The target is a cobaltochelatase subunit, or possibly one domain of it, from an unclassified Candidatus Accumulibacter: MQPATVVGLQQWAAHVTLDERVLAYAVAIVRASRDTPGLASGAGPRGPIALVRAARARALIGGRGFATPDDVKAVALPALRHRVTPTAEAEIEGLTADELLHSLLERVPAPRL

The binder starts as this antibody Fv: VH: QVQLTESGPGLVAPSQSLSITCTVSGFSLTSYSVHWVRQPPGKGLEWLVVIWSDGTTNYNSALKSRLSISKDNSKSQVFLKMNSLQTDDTAMYYCARQSPFEYWGQGTTLTVSS VL: DIELTQSPATLSVTPGDSVSLSCRASQSVYDNLHWYQQKSHESPRLLIKYADELESGIPSRFSGSGSGTDFTLSINSVETEDFGMYFCQQSIRRPQTFGGGTKLEIK

Backbone model:
């Protein structure tokens, strides 16, 4: 894929429709990351923005003009794994950010559209 | 309504391979993880593997060298393969949706015997 | 792997008794501890999720408590349909693990 083609896709992704409930789901995931036992710090205010941006890009690559809760869930680990920090206790026990995020994602209900 | 149904061979000889299919309905495999859990006769439950909604996987490390999981989202099917079967692999095999497991299949029995 | 130790192995009670079942984790699972009931020849049935959240459709005589490493499932006034096996399960760390079970049987 050429660099100009990549820039074009990023610009088109910004126009992918995001239902209010899908946005609320992205916010709920990030909020949960700040309240999850085992995480010393969760994702910050840029977390929902990163999730939404990645979900729209996934929808566009999939040939859709709208993002779904599945798009958000699919990008959640890669979008958030570097935005959260396990506690020292969790790290000593060998508990990883990915394990904590998987548990968190199974706990936060996805909206039905 | 949410349903999971396992289908498999029933009886298999030692050293052969197991192939079990979990067919799901009432939900999308792109929205929920599916796990495999087994239970030897009269014994407890052993978690085997998960396939996440995005297709990534996590295996029970004790069995990882022998296990393989995949899915076909469009057919609503999850596939479990286990190689090099031994008699102590005899168990009921369940698929279940998203931990904690609210929805389980009915299970399919695998007997590994000569 | 996180080991879950359930005690007692067997509880013999009369219907109407109240009982408590214990599950102890070898390391903290925070609140990621769930309880299942299993009757003969059936799939497990989720009773309690996340230590203390009663699953929809489960009678209110069931309750859960605990956090970290020590967890309790309580049954207030056992009914005849409650006899069977009870398992705890942790979901925070791979491999996910189950306890060895407690058999609840009629005295």
């Amino acid at each position: 894929m050429q660099p100009a083609t990549v820039v074009g896709l990023q610009q088109w992704a910004a126009h992918v429709t995001l239902d209010e409930r899908v946005l609320a789901y992205a916010v709920a995931i990030v909020r949960a990351s700040r309240d999850t036992p085992g995480l010393a710090s969760g994702a910050g205010p840029r977390g929902p923005i990163a999730l939404v941006r990645a979900a729209r890009a996934r929808a566009l690559i999939g040939g859709r003009g709208f993002a779904t809760p599945d798009d958000v869930k699919a990008v959640a680990l890669p979008a958030l794994r570097h935005r959260v920090t396990p506690t020292a206790e969790a790290e000593i026990e060998g508990l990883t950010a990915d394990e904590l995020l998987h548990s968190l994602l199974e706990r936060v209900p996805a909206p039905r559209l | 309504q949410v349903q999971l149904t396992e289908s498999g061979p029933g009886l298999v000889a030692p050293s052969q391979s197991l192939s079990i299919t979990c067919t799901v309905s009432g939900f999308s495999l792109t929205s929920y993880s599916v796990h495999w859990v087994r239970q030897p006769p009269g014994k407890g439950l052993e978690w085997l593997v998960v396939i996440w909604s995005d297709g990534t996987t996590n295996y029970n490390s004790a069995l990882k060298s022998r296990l393989s999981i995949s899915k076909d989202n469009s057919k609503s099917q999850v596939f479990l393969k286990m190689n090099s079967l031994q008699t102590d692999d005899t168990a009921m095999y369940y698929c279940a949706r998203q931990s904690p497991f609210e929805y389980w299949g009915q299970g399919t029995t695998l007997t590994v015997s000569s | 792997d996180i080991e879950l130790t359930q005690s007692p192995a067997t509880l013999s009670v009369t219907p109407g008794d109240s009982v408590s079942l214990s599950c102890r984790a070898s390391q903290s699972v925070y609140d990621n501890l769930h309880w299942y009931q299993q009757k003969s020849h059936e799939s497990p049935r989720l009773l309690i999720k996340y230590a203390d959240e009663l699953e929809s459709g489960i009678p209110s005589r069931f309750s859960g408590s605990g956090s970290g490493t020590d967890f309790t499932l309580s049954i207030n006034s056992v009914e005849t349909e409650d006899f069977g096996m009870y398992f705890c399960q942790q979901s925070i760390r791979r491999p996910q693990t189950f306890g060895g079970g407690t058999k609840l049987e009629i005295k």

The site is mostly helical and rich in charge. The heavy chain faces target Asp70, Lys73, His102 and Glu106. The light chain meets target Glu93, Ser103 and Arg107, along with the loop residues Pro37, Gly38 and Leu95.

Binder residues are marked heavy or light and numbered sequentially along each chain. Each trial makes one or two replacements in the parent, the best design so far. Every structure and outcome here is a computed prediction, with no affinity measurement behind it.

Could light p.Gln27Ala/p.Tyr50Glu cost the binder some of its grip on the target? Yes, the predicted grip loosens sharply. In the parent, light Gln27 in CDR-L1 only grazes target Glu93, while light Tyr50 in CDR-L2 lies against target Arg107. Glutamate might seem a natural partner for arginine, but it removes the ring and adds another acid where light Asp31 and Glu53 already form salt bridges. The variant cannot be placed reliably on the target, so that explanation is tentative.

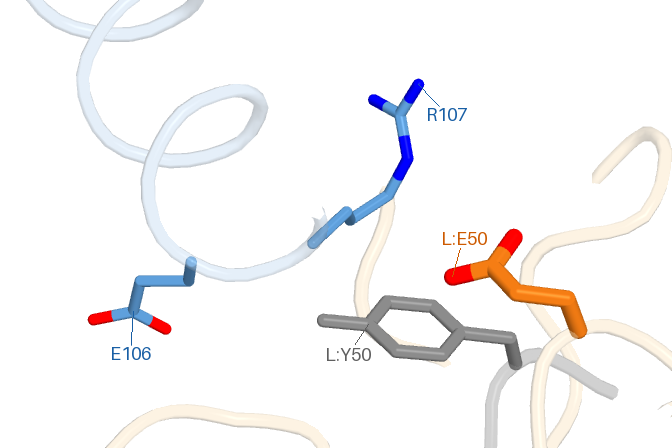
Light p.Tyr50Glu beside target Glu106 and Arg107, with the old side chain gray, the new one orange and target residues blue. Here and below, any dashes link polar atoms that lie close in one sampled model; only those that persist from model to model count as bonds in the text.

Does the heavy p.Ser99Thr/light p.Tyr50Leu variant weaken or strengthen the association? It is predicted to weaken it greatly. Heavy Ser99 in CDR-H3 hydrogen-bonds to target Glu106 through its backbone, and threonine adds a branch right beside that backbone. Leucine at light 50 is hydrophobic but offers target Arg107 no flat aromatic face. Again no dependable binding pose emerges, and either replacement could be responsible.

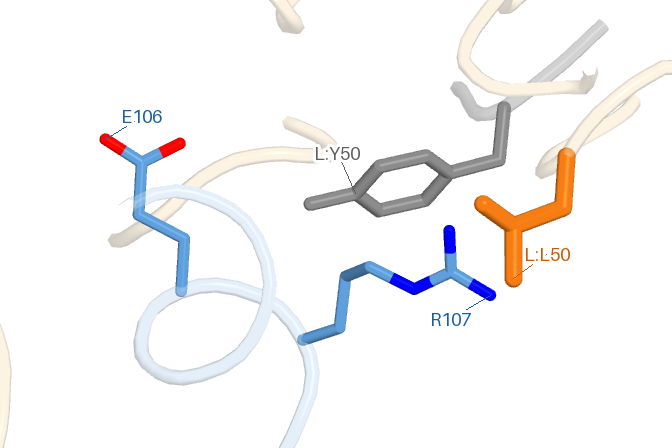
Light p.Tyr50Leu near target Glu106 and Arg107.

Could heavy p.Ser99Glu weaken the interaction? Yes, the model suggests it does. The backbone hydrogen bond to target Glu106 survives, but the new carboxylate sits close to the target's own. Repulsion probably contributes, and the longer side chain may also be harder to accommodate.

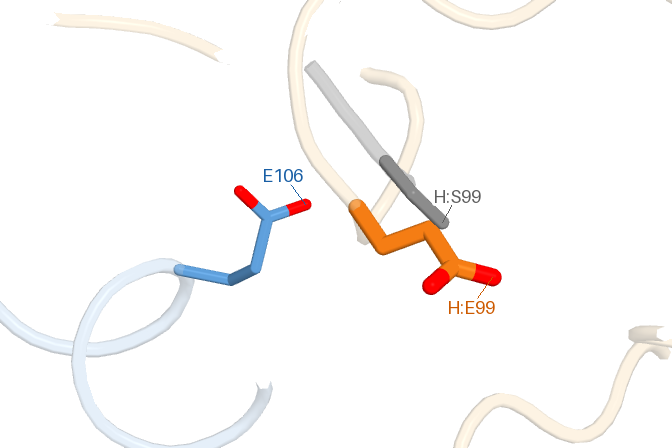
Heavy p.Ser99Glu next to target Glu106.

Is heavy p.Pro100Ala likely to strengthen binding? Yes, the predicted gain is large, and this variant becomes the parent. Neither proline nor alanine at this CDR-H3 position makes steady contact with the target, so the changes show up elsewhere. Heavy Ser99 adds a side-chain hydrogen bond to target Glu106, while heavy Gln98 loses its bond to that residue's backbone. Light Arg94 now packs against target Glu99 and forms a salt bridge with it. Removing proline's ring plausibly lets the loop settle into a better shape.

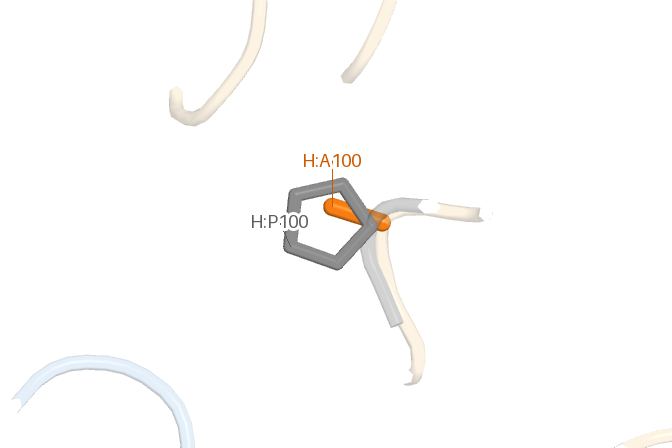
Heavy p.Pro100Ala, with no target residue near enough to draw.

Is it true that light p.Asn32Val would leave binding unaffected? Yes, predicted binding is essentially unchanged, and the parent stays. Light Asn32 in CDR-L1 hydrogen-bonds to target Ser103, whereas valine only brushes it. That bond seems to be worth little, perhaps because water serves both polar partners nearly as well.

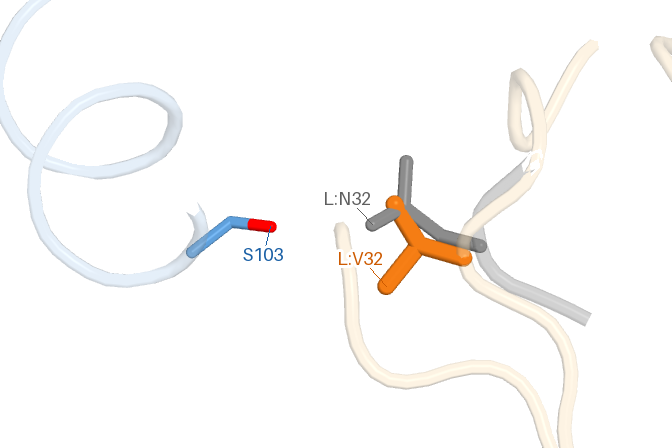
Light p.Asn32Val beside target Ser103.

Does heavy p.Ser31Gly/p.Phe101Met bring about stronger binding than the parent's? Yes, stronger binding is predicted, and both replacements carry forward. Glycine in CDR-H1 gives up serine's hydrogen bond to target Asp70 but keeps the backbone bond to target Lys73. Heavy 101 in CDR-H3 has no lasting target contact as either residue. Across the interface, light Ile92 gains packing against target Leu100, and light Arg94 gains a hydrogen bond to target His102. The flexible methionine may adjust how the loops sit, but the two replacements cannot be separated.

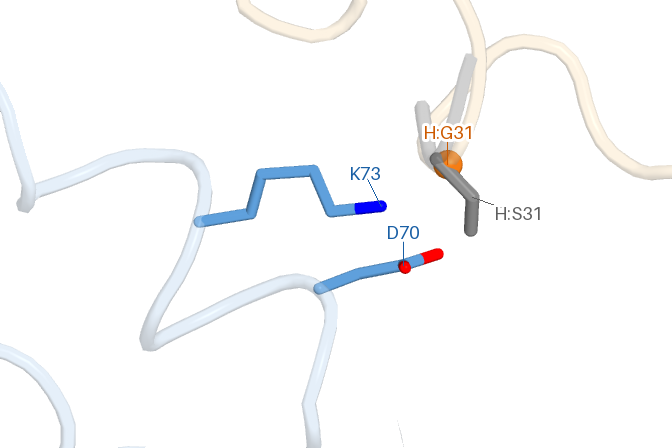
Heavy p.Ser31Gly near target Asp70 and Lys73.

Could heavy p.Ser99Asn/light p.Tyr50Ser cost the binder some of its grip? Yes, the modelled grip is much looser. Asparagine keeps the backbone bond to target Glu106, but its side chain merely rests against the glutamate where serine made a hydrogen bond. Serine at light 50 scarcely reaches target Arg107. Light Ile92 picks up contact with target Glu99, while heavy Thr30 loses packing on target Asp70 and light Arg94 loses its bond to target His102. Every variant lacking light Tyr50 has fared badly, although each carries a second replacement.

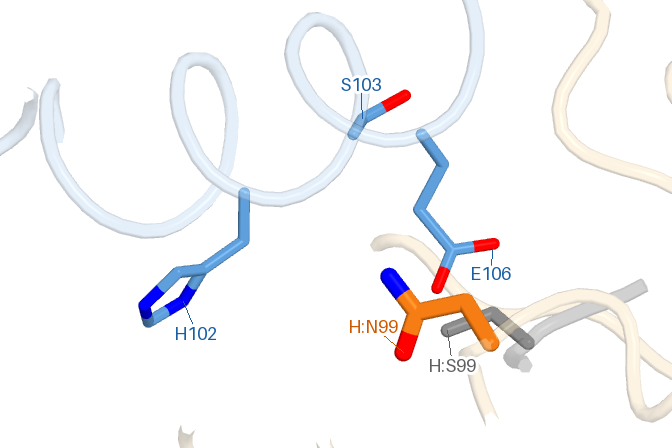
Heavy p.Ser99Asn with target His102, Ser103 and Glu106.

Does the heavy p.Ser33Val/p.His35Gln variant weaken or strengthen the association? It weakens it in the model. Both positions are in CDR-H1. Valine trades serine's hydrogen bond to target Glu106 for simple packing, and glutamine loses histidine's faint contact with the same residue. Heavy Gln98 also stops packing there. A partly covered carboxylate generally needs hydrogen-bond donors, so the missing hydroxyl is a plausible cause, though it is not tested alone.

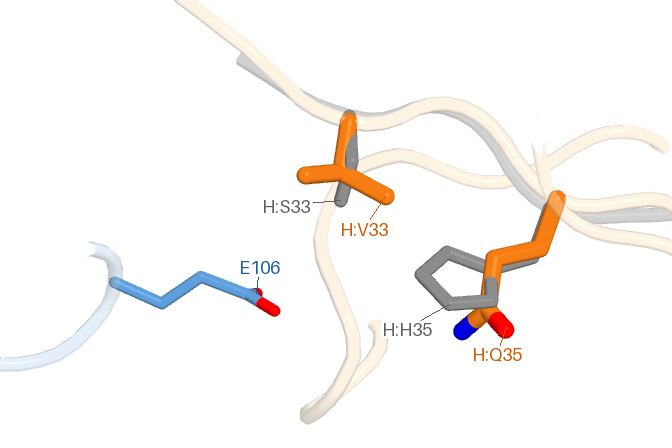
Heavy p.Ser33Val/p.His35Gln around target Glu106.

Could heavy p.Asn58Lys/light p.Ser28Gly weaken the interaction? Yes, it is expected to. Heavy Asn58 in CDR-H2 only skims target His102, and lysine finds no steady partner. Light 28 in CDR-L1 stays at the fringe of target Glu93 as either residue. The clearer losses are in CDR-L3, where light Ile92 leaves target Leu100 and light Arg94 loses its packing on target Glu99 and its bond to target His102. The local contacts do not explain that shift.

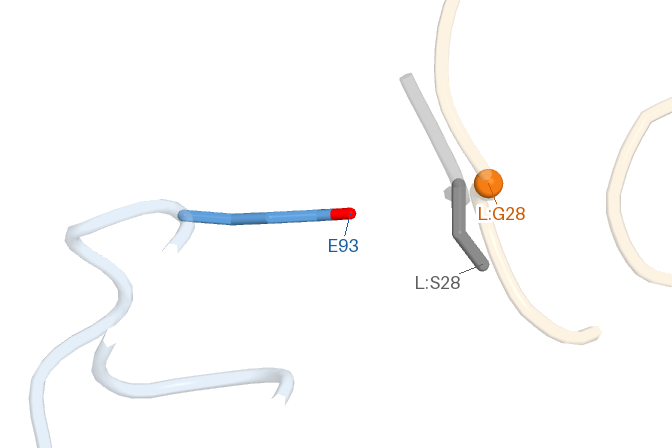
Light p.Ser28Gly near target Glu93.

Is heavy p.Thr30Ile/light p.Tyr30Phe likely to strengthen binding? No, it is predicted to weaken it considerably. Isoleucine in CDR-H1 still packs against target Asp70 but cannot make threonine's hydrogen bond. Phenylalanine in CDR-L1 keeps tyrosine's contacts with target Pro37, Gly38 and Leu95, and adds target Glu89 and Ala90. Both replacements remove a hydroxyl near an acidic residue, which may cost more than the extra packing returns.

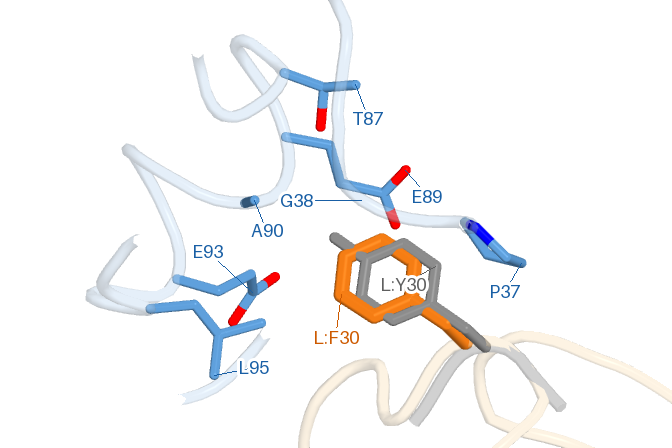
Light p.Tyr30Phe among target Pro37, Gly38, Glu89, Ala90 and Leu95.

Is it true that light p.Arg93Phe/p.Arg94Ser would leave binding unaffected? No, predicted binding drops steeply, and the variant has no trustworthy pose. In the parent's CDR-L3, light Arg93 bonds to the backbone of target Glu93 and packs against that residue and target Leu95. Light Arg94 lies on target Glu99 and bonds to target His102. Arginine combines reach, hydrogen-bond donors and positive charge, which likely suits this acidic stretch better than phenylalanine or serine.

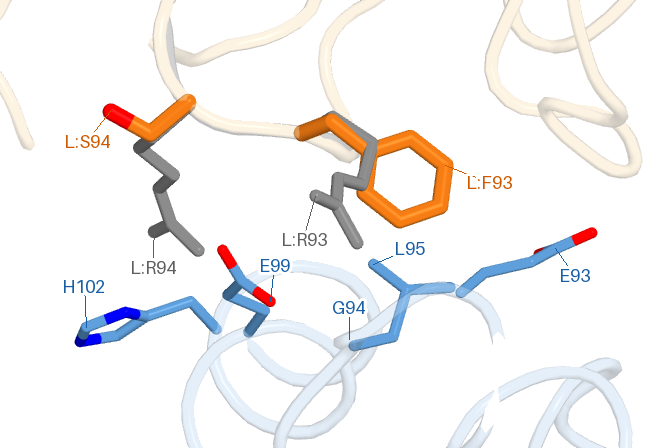
Light p.Arg93Phe/p.Arg94Ser, laid onto the parent's pose, with target Glu93, Leu95, Glu99 and His102.

Does heavy p.Thr30Arg bring about stronger binding than the parent's? No, predicted binding roughly matches it, and the parent is kept. Arginine abandons threonine's hydrogen bond and packing with target Asp70 and comes near the like-charged target Arg58. Meanwhile, light Arg93 gains packing on target Gly94 and a salt bridge to target Glu99, light Arg94 adds a backbone bond to that glutamate, and light Ile92 leaves target Leu100. These shifts may cancel out, or the heavy Thr30 contact may simply matter little.

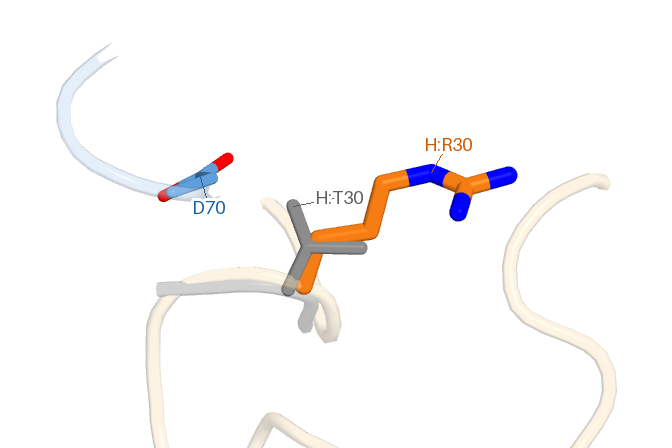
Heavy p.Thr30Arg near target Asp70.

Could heavy p.Thr30Lys/p.Gly31Tyr cost the binder some of its grip? Yes, the computed grip slackens a great deal. Lysine packs against target Asp70 without a hydrogen bond or salt bridge. Tyrosine keeps the backbone bond to target Lys73 and adds packing on target Pro69 and Asp70. Since heavy 30 tolerates arginine, suspicion falls on the bulky ring at heavy 31, though this pair cannot prove it.

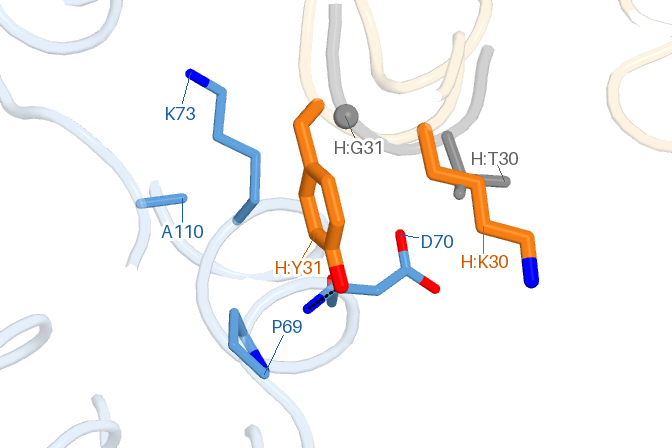
Heavy p.Thr30Lys/p.Gly31Tyr facing target Pro69, Asp70 and Lys73.

Does the heavy p.Ser99Arg variant weaken or strengthen the association? It weakens it markedly, by prediction. Arginine keeps the backbone bond to target Glu106, exchanges serine's side-chain bond for a salt bridge, and packs against target Ser103 and Glu106. However, light Tyr30 loses target Leu95 and light Arg94 loses its bond to target His102. Both charges have now done worse at heavy 99, which suggests that a long side chain here disturbs the wider fit.

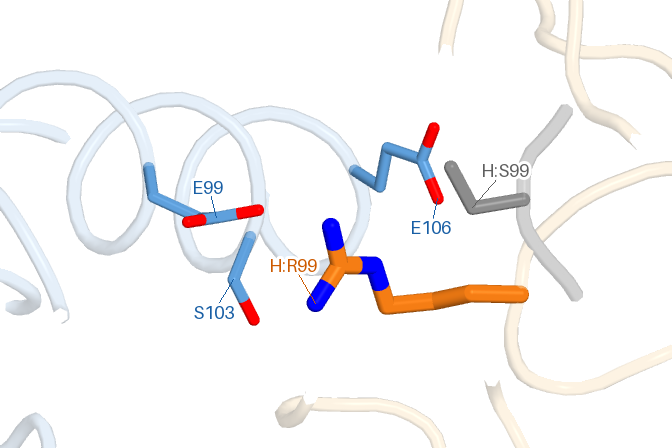
Heavy p.Ser99Arg with target Glu99, Ser103 and Glu106.

Could heavy p.Gly31Ser/light p.Gln96Phe weaken the interaction? Unlikely; it is predicted to strengthen it, and this variant becomes the parent. Serine returns to heavy 31, restoring the hydrogen bond to target Asp70 alongside the backbone bond to target Lys73. Light 96 in CDR-L3 has no stable target contact before or after, so any help from phenylalanine is probably indirect. Light Gln27 now packs against target Glu93 and light Arg94 gains a backbone bond to target Glu99, while heavy Thr30 and light Ile92 lose packing on target Asp70 and Leu100, respectively. Neither replacement can take sole credit.

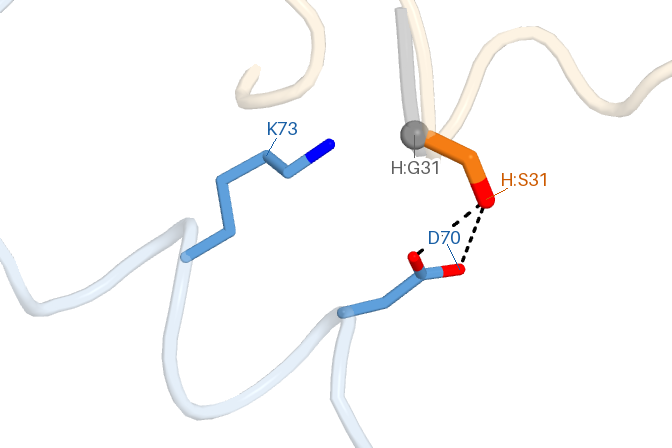
Heavy p.Gly31Ser beside target Asp70 and Lys73.

Is heavy p.Asn58Asp/p.Ser99Ala likely to strengthen binding? No, the model has it weakening. Aspartate loses asparagine's glancing contact with target His102, and alanine retains only the backbone bond to target Glu106. Light Arg94 gains a salt bridge to target Glu99 but loses its backbone bond there and its bond to target His102. Small size alone may not suffice at heavy 99, although the change at heavy 58 could also be responsible.

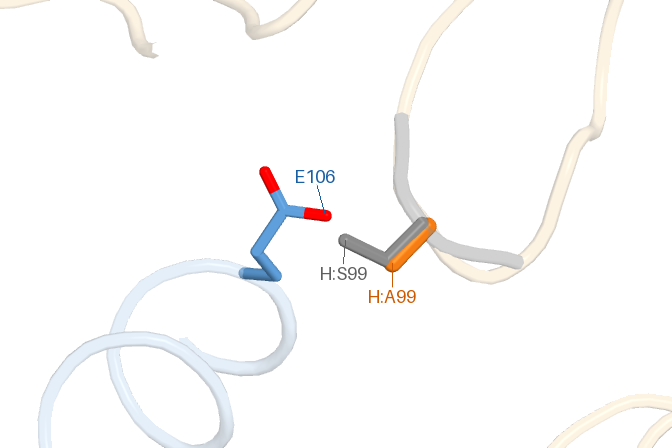
Heavy p.Ser99Ala next to target Glu106.

Is it true that heavy p.Ala100Leu/light p.Ile92Leu would leave binding unaffected? No, predicted binding falls a long way. Heavy 100 only grazes target Glu106 as either residue, and leucine at light 92 in CDR-L3 packs against target Leu95 as isoleucine does. Elsewhere, heavy Asp54 loses packing on target Ala74, and light Arg94 on target Glu99. These contacts hardly explain so large a drop, but alanine outperforming proline is consistent with heavy 100 preferring a small residue.

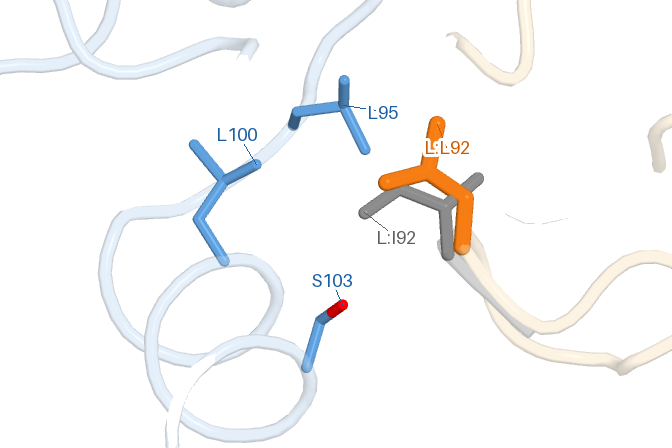
Light p.Ile92Leu with target Leu95, Leu100 and Ser103.

The best design overall carries heavy p.Pro100Ala/p.Phe101Met and light p.Gln96Phe, with heavy 31 back at its original serine. It has a confidently modelled interface and is predicted to bind far better than the start: VH: QVQLTESGPGLVAPSQSLSITCTVSGFSLTSYSVHWVRQPPGKGLEWLVVIWSDGTTNYNSALKSRLSISKDNSKSQVFLKMNSLQTDDTAMYYCARQSAMEYWGQGTTLTVSS VL: DIELTQSPATLSVTPGDSVSLSCRASQSVYDNLHWYQQKSHESPRLLIKYADELESGIPSRFSGSGSGTDFTLSINSVETEDFGMYFCQQSIRRPFTFGGGTKLEIK

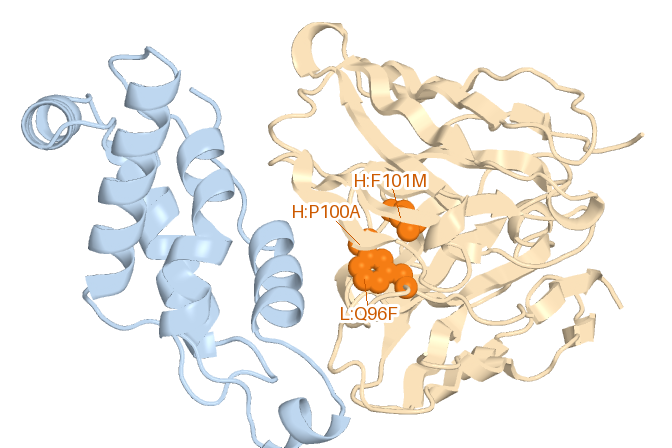
The final complex, with the target pale blue, the binder pale orange and side chains that differ from the start as orange spheres.

The predictions favor small hydroxyl-bearing side chains around target Glu106, supplied by heavy Ser33 and Ser99, with heavy Gln98 alongside and heavy Trp52 against target His102. They favor a small residue at heavy 31, facing target Asp70 and Lys73. On the light chain, they favor Tyr50 against target Arg107, flanked by the acidic Asp31 and Glu53, and arginines at light 93 and 94 along the stretch from target Glu93 to His102. Light Tyr30 and Ile92 cover the target's loop patch around Leu95. Much of this evidence comes from paired replacements, with heavy 99 and 100 the clearest cases tested alone.

Heavy 30 and light 32 each tolerate a replacement that drops a hydrogen bond. The predictions argue against long or charged side chains at heavy 99, proline and perhaps bulk at heavy 100, and losing the light chain's contacting tyrosines or arginines. Extra contacts at a replaced residue often come with weaker predicted binding. None of the retained replacements steadily touches the target, so the predictions favor keeping the contact residues and tuning the loop positions behind them.